Researcher: The target is riboflavin synthase from Candidatus Magasanikbacteria.

Target sequence: MFSGIIQSIVPVSSFQKNDHGATLTLHFTDELLHDLKIGASVSVAGVCLTVVNIADNEVSFDLSNETLNLTTLGAVNIGDDVNIERSIYVGDEIGGHLLSGHVHGIATLLEKQEDGMYRFQLPEDLKKFVFEKGFIALDGVSLTVVDYDKESGAFLVAFIPETLRTTTFGNVEIGDRVHVEVDQQTRAVVETVERMMSAIA

Starting minibinder: SELDRRQYTEFMALFAGTIEQFLDLQQGFQRLIDTQQAKGYLTPAERAEMRDLRQAYDELVAEFFRQAEAIKNQ

Backbone model:
Amino acid sequence: MFSGIIQSIVPVSSFQKNDHGATLTLHFTDELLHDLKIGASVSVAGVCLTVVNIADNEVSFDLSNETLNLTTLGAVNIGDDVNIERSIYVGDEIGGHLLSGHVHGIATLLEKQEDGMYRFQLPEDLKKFVFEKGFIALDGVSLTVVDYDKESGAFLVAFIPETLRTTTFGNVEIGDRVHVEVDQQTRAVVETVERMMSAIA
Amino acid sequence: SELDRRQYTEFMALFAGTIEQFLDLQQGFQRLIDTQQAKGYLTPAERAEMRDLRQAYDELVAEFFRQAEAIKNQ
Repeated sequence: MFSGIIQSIVPVSSFQKNDHGATLTLHFTDELLHDLKIGASVSVAGVCLTVVNIADNEVSFDLSNETLNLTTLGAVNIGDDVNIERSIYVGDEIGGHLLSGHVHGIATLLEKQEDGMYRFQLPEDLKKFVFEKGFIALDGVSLTVVDYDKESGAFLVAFIPETLRTTTFGNVEIGDRVHVEVDQQTRAVVETVERMMSAIA
Repeated sequence: SELDRRQYTEFMALFAGTIEQFLDLQQGFQRLIDTQQAKGYLTPAERAEMRDLRQAYDELVAEFFRQAEAIKNQ
């Protein structure tokens, strides 16, 4: 489980494809490495990955073919920065809402406005799970939807200055693709309503 | 049928009310997230508020499922 508060930005050290997916290696700071174990869960740009190797400051993760198909991680370049959050213990010091680290889709940056207001395009299949004033997570960052056009799927989020300084959103450009996780409780309710409406009809 | 229309109306009202309450809780979460980002910590009282909001989420979901089942079984 993750809080949606990014601990650090780290660069990609290597990316190696293989028959079963890929191995992604990131350069962690000494602080981020503290007590990190093989088998730990880490949010990498909002994608929950398992640590499979640690050598000095180089931390490696295995990506399945499914992860490569559903995320942007298959297209990373050496030196690219990614948002990192280490997994939290449920019932422990939780500083945000609960995120699974399961990416539901990809949003595209459409526009940067004044005062940290950024507009993104949702994919069609996620439109029903997003509501104005509701939660959304982008690249593992927990955000509130400020404005939402459900027909187009365009939505506005506000980044406070600290979030722009401490996450990859300080350097995103129009056209960039980011991972989306929708609120799990909202998704459960929407899916339940859809099932019940089908059974009534 | 009239029963089917009544159930549809009740489900739509339950859904709208549940989403409205979720949005209120989510704004409370975001206020606390913004506070933590701005000052770097939450007080014990603010952490307790965060836990209370999470419990309220769980209770709201449970209540939605109870009411949805009651509507289905009319």

Modeller: Every structure and outcome here is a computed prediction, not a measurement.

Researcher: F22, in the binder's first helix, packs against target Q185, T186 and V189. Where does F22W land relative to the starting design?

Modeller: Below it in the predictions. The mutant cannot be placed reliably on the target, so its contacts are unknown. Tryptophan's larger ring system may not fit a space that suits phenylalanine.

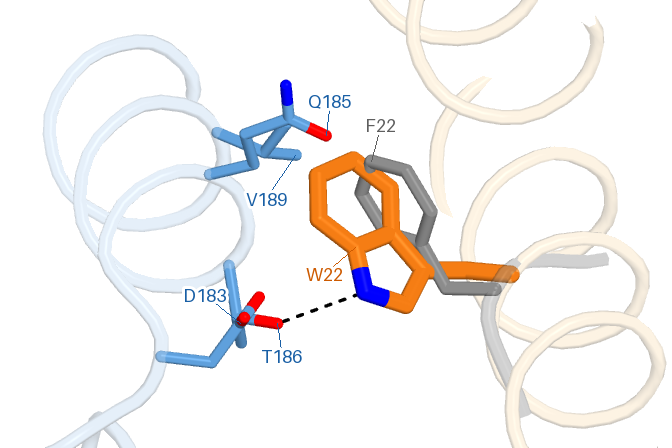
F22W with target D183, Q185, T186 and V189, showing the old side chain in gray, the new one in orange and target residues in blue. Here and below, any dashes link polar atoms that lie close in one sampled model; only those that persist from model to model count as bonds in the text.

Researcher: Y57, in the binder's second helix, rests against target Q185. Does Y57F improve binding, or is it a liability?

Modeller: It's a predicted liability, and the bound arrangement is uncertain. The change removes only a hydroxyl, which suggests that this position needs a polar tip as well as a ring.

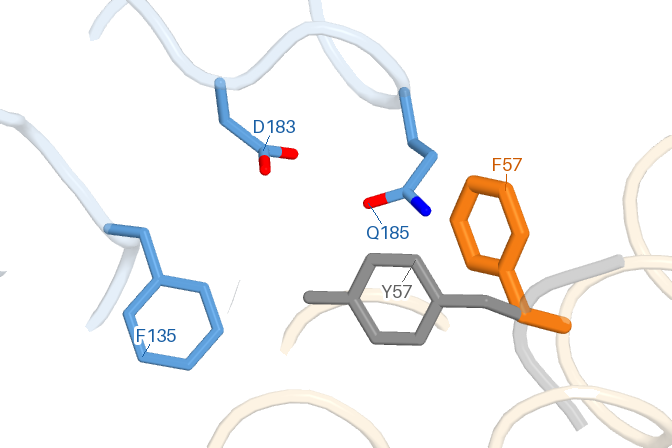
Y57F with target F135, D183 and Q185.

Researcher: Binder Q27 touches target K133. Is the Q27D mutant expected to keep, gain or lose binding?

Modeller: It is expected to lose binding, and no dependable complex emerges. An acid beside a lysine looks attractive, but aspartate is shorter than glutamine and less favorable within a helix. Either drawback could outweigh the charge.

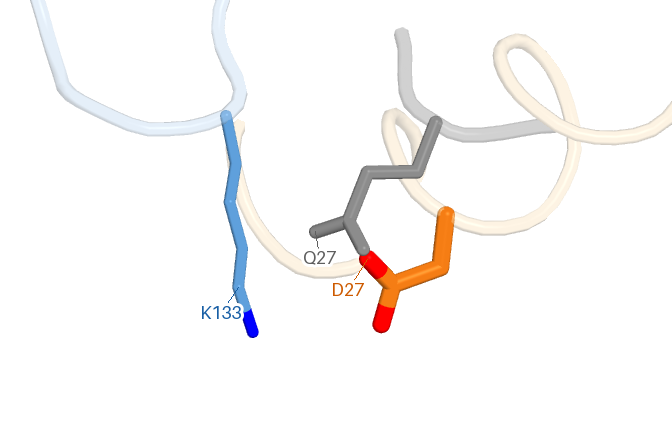
Q27D with target K133.

Researcher: Binder F64 lies against V189, T192 and V193 on a target helix. What does F64Q do to affinity?

Modeller: It reduces predicted affinity, leaving no trustworthy view of the new contacts. A polar amide is probably a poor substitute for a ring covering this largely nonpolar patch.

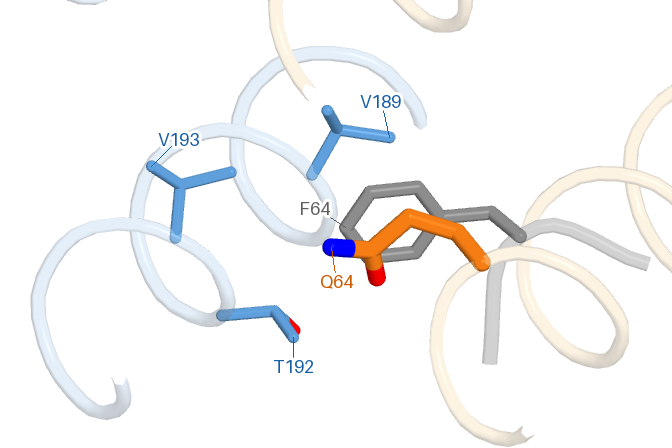
F64Q with target V189, T192 and V193.

Researcher: Binder R54 touches target I94 and L98 and hydrogen-bonds to the backbone of G96. Where does R54L rank?

Modeller: It is predicted to fall below the start, with no clear placement on the target. Leucine could suit the hydrophobic neighbors, but it lacks arginine's reach and hydrogen-bonding group, which may be what matters.

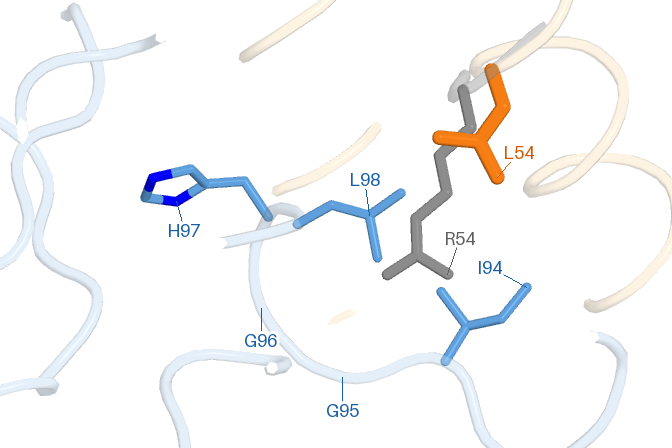
R54L with target I94, G95, G96, H97 and L98.

Researcher: D4, in the binder's N-terminal loop, contacts target I200. Does D4L help or hurt?

Modeller: It hurts predicted binding, and the model settles on no reliable arrangement. Leucine beside isoleucine seems a reasonable match, so the contacts don't explain this result.

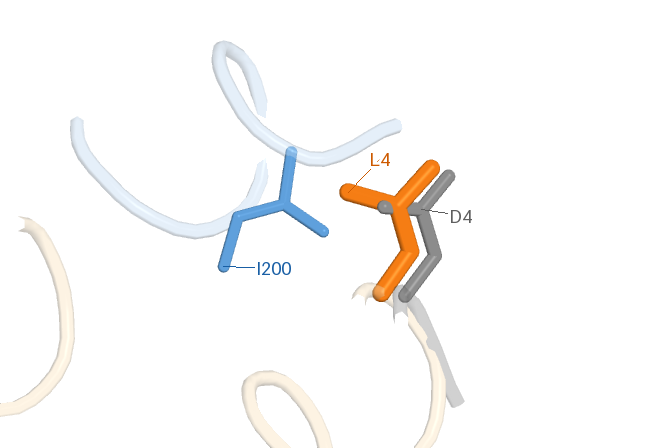
D4L with target I200.

Researcher: Back at binder F64, over target V189, T192 and V193, should F64S keep, gain or lose binding?

Modeller: The prediction is a loss, again without a dependable structure. Serine and glutamine differ in length and both do worse, so the broad hydrophobic face of phenylalanine is probably what counts.

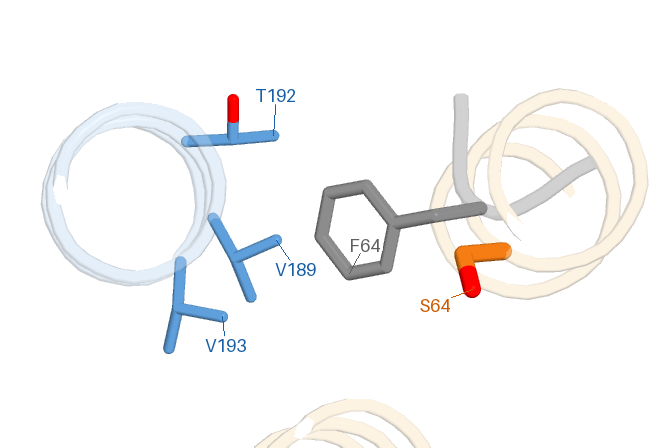
F64S with target V189, T192 and V193.

Researcher: Binder Q26 sits against target G134 and F135, hydrogen-bonding to the F135 backbone and to D183 and T186. How does Q26L affect affinity?

Modeller: It lowers computed affinity, and the binder's position is unresolved. Leucine's side chain can make none of those hydrogen bonds, so it may leave the target's polar groups covered but without partners.

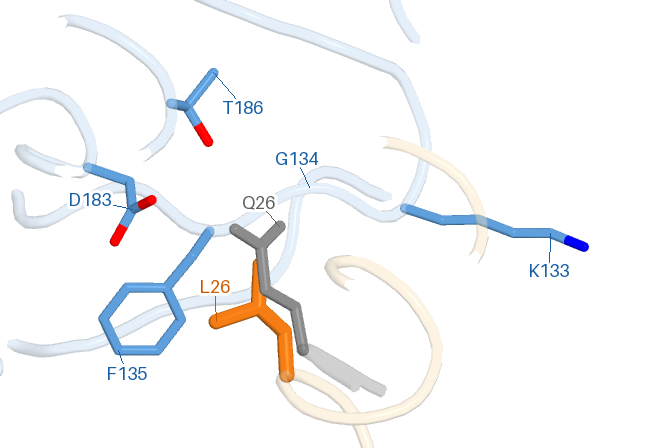
Q26L with target K133, G134, F135, D183 and T186.

Researcher: Q26Y replaces that same glutamine, the partner of target F135, D183 and T186. Where does this mutant land?

Modeller: Below the start in the predictions, with no credible bound geometry. Tyrosine can hydrogen-bond, but a hydroxyl on a bulky ring probably cannot reproduce the amide's arrangement. The start remains the best design so far.

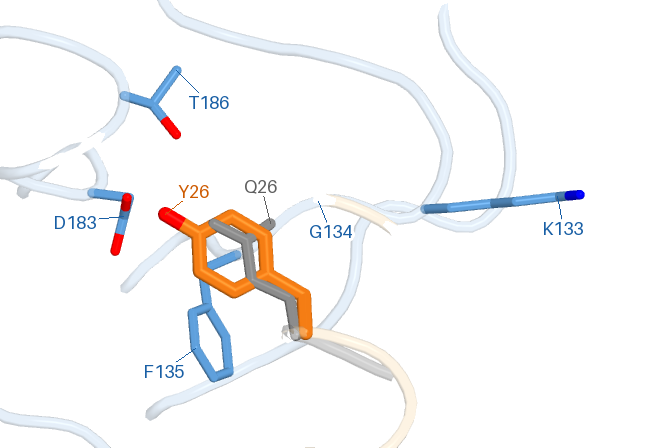
Q26Y laid onto the starting design's pose, with target K133, G134, F135, D183 and T186.

Researcher: Y8, early in the binder's first helix, leans on target M197. Is Y8K an improvement or a liability?

Modeller: It's a large improvement in predicted binding. K8 keeps the M197 contact and also reaches target I200, while binder Q26 gains packing against target D183. Lysine's flexible carbon chain may fit these nonpolar residues better while its charge stays in water, though such modest contact differences don't fully explain the size of the gain. Y8K is carried forward.

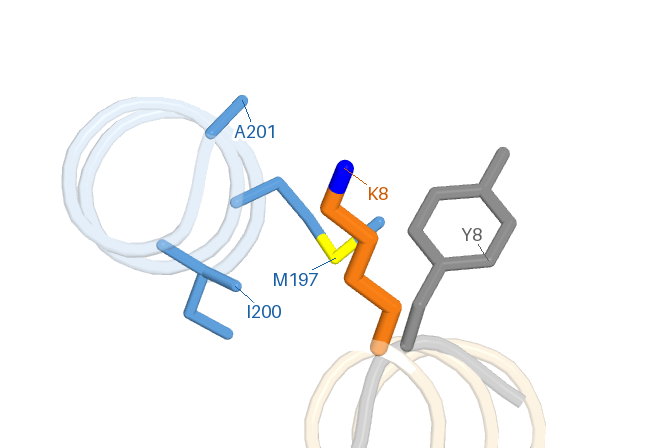
Y8K with target M197, I200 and A201.

Researcher: In that design, binder F11 contacts target M196, M197 and I200. Is adding F11L likely to keep, gain or lose binding?

Modeller: It is predicted to gain binding. L11 retains both methionines and trades I200 for V193. Elsewhere, binder L3 picks up target M196 and binder F65 picks up target A188. Binder D4 and K8 lose target I200, and Q26 loses its packing against target D183 but keeps the hydrogen bond. The smaller leucine may let the binder settle more comfortably along the target helix. Y8K+F11L becomes the best design so far.

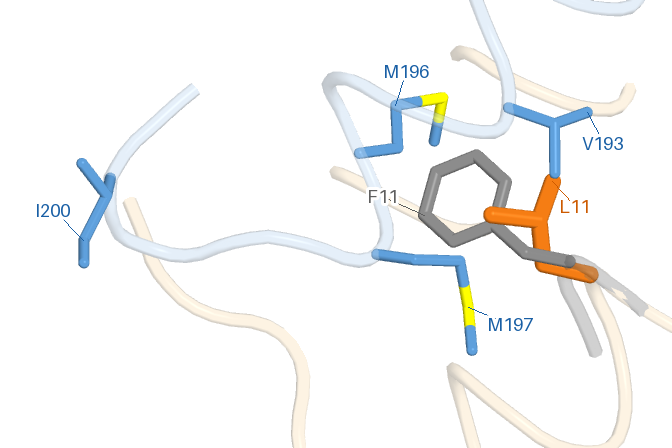
F11L with target V193, M196, M197 and I200.

Researcher: E2, in the binder's N-terminal loop, now touches target A199. What does E2V do to affinity?

Modeller: It leaves predicted affinity about the same. V2 contacts target I200 and A201 instead. Both chains end here, so this may just exchange one loose contact for another. The change is not kept.

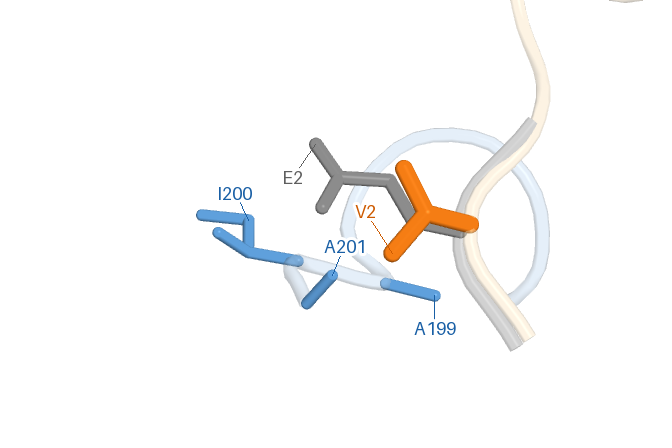
E2V with target A199, I200 and A201.

Researcher: F65, in the binder's second helix, covers target A188 and T192. Where does F65H land relative to the best design so far?

Modeller: Below it, as modelled. H65 only grazes T192 and no longer meets A188. The smaller, more polar ring probably covers their methyl groups less well, so F65 stays.

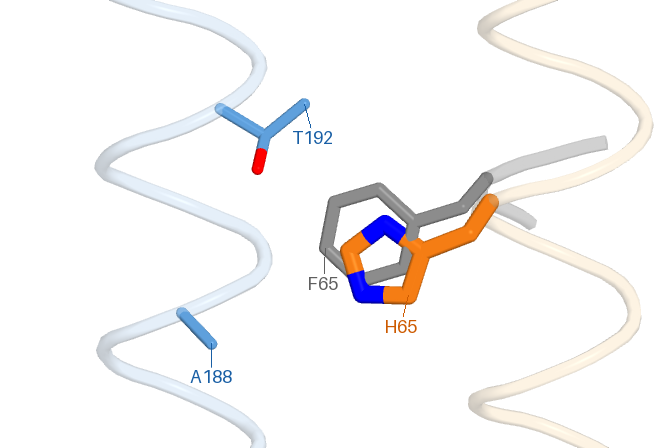
F65H with target A188 and T192.

Researcher: Binder Q26 still hydrogen-bonds to target D183, T186 and the F135 backbone. On the Y8K+F11L background, does Q26Y help or hurt?

Modeller: It hurts predicted binding badly, and the mutant has no reliable placement. Tyrosine does worse on both backgrounds, which suggests a local mismatch that gains elsewhere cannot offset.

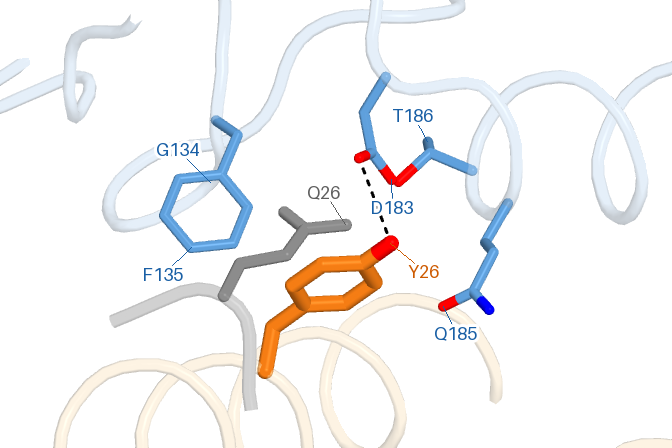
Q26Y with target G134, F135, D183, Q185 and T186.

Researcher: In the best design so far, binder R54 touches target L98 and hydrogen-bonds to the G96 backbone. Is R54Q expected to keep, gain or lose binding?

Modeller: A large loss is expected. Q54 gives up both contacts and merely brushes target Q185. Binder Q27 also loses its packing against target K133, and binder Q30 loses its packing and backbone hydrogen bond with target S142. A new salt bridge from binder R47 to target E93 does not compensate. Since leucine also does worse here, the position probably needs arginine's length and hydrogen-bond donors together.

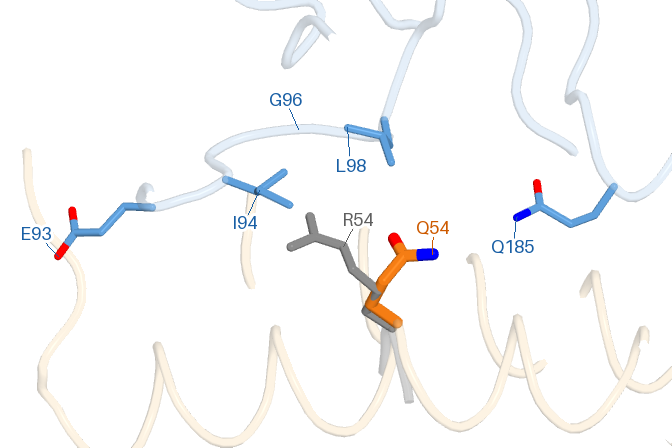
R54Q with target E93, I94, G96, L98 and Q185.

Researcher: Which design comes out best overall?

Modeller: Y8K+F11L, which ranks far above the start and has a confidently predicted interface.

Its sequence is: SELDRRQKTELMALFAGTIEQFLDLQQGFQRLIDTQQAKGYLTPAERAEMRDLRQAYDELVAEFFRQAEAIKNQ

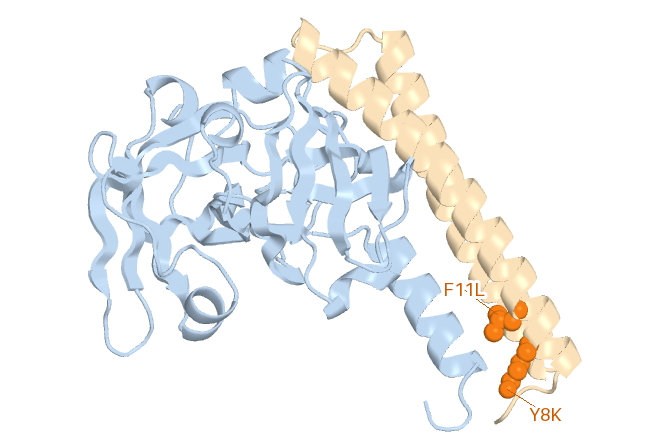
The whole final complex, with the target in pale blue, the binder in pale orange and the side chains changed by Y8K+F11L as orange spheres.

Researcher: What does this target want from a binder?

Modeller: The predictions favor hydrophobic cover along the target helix from Q185 to M197, supplied by binder L11, F15, F22, F64 and F65. Size matters: phenylalanine is preferred to tryptophan at 22, and leucine to phenylalanine at 11. At binder position 8, beside target M197, flexible lysine is strongly preferred to tyrosine.

They also favor well-placed polar groups. Binder Q26 links the target's F135 backbone with D183 and T186, and binder R54 reaches the target's G96 backbone. Binder Y57 hydrogen-bonds to target D183 in the final model, which may explain the value of its hydroxyl. Binder Q27 bonds to the target backbone at K133, and Q30 at S142 and L143, although the roles of Q30 and F15 rest on modelled contacts alone.

The predictions argue against polar replacements for the binder's rings at 64 and 65, leucine or tyrosine at 26, shorter side chains at 54 and aspartate at 27. Nor do they reward extra hydrophobicity in the binder's N-terminal loop, where valine at 2 is neutral and leucine at 4 does worse.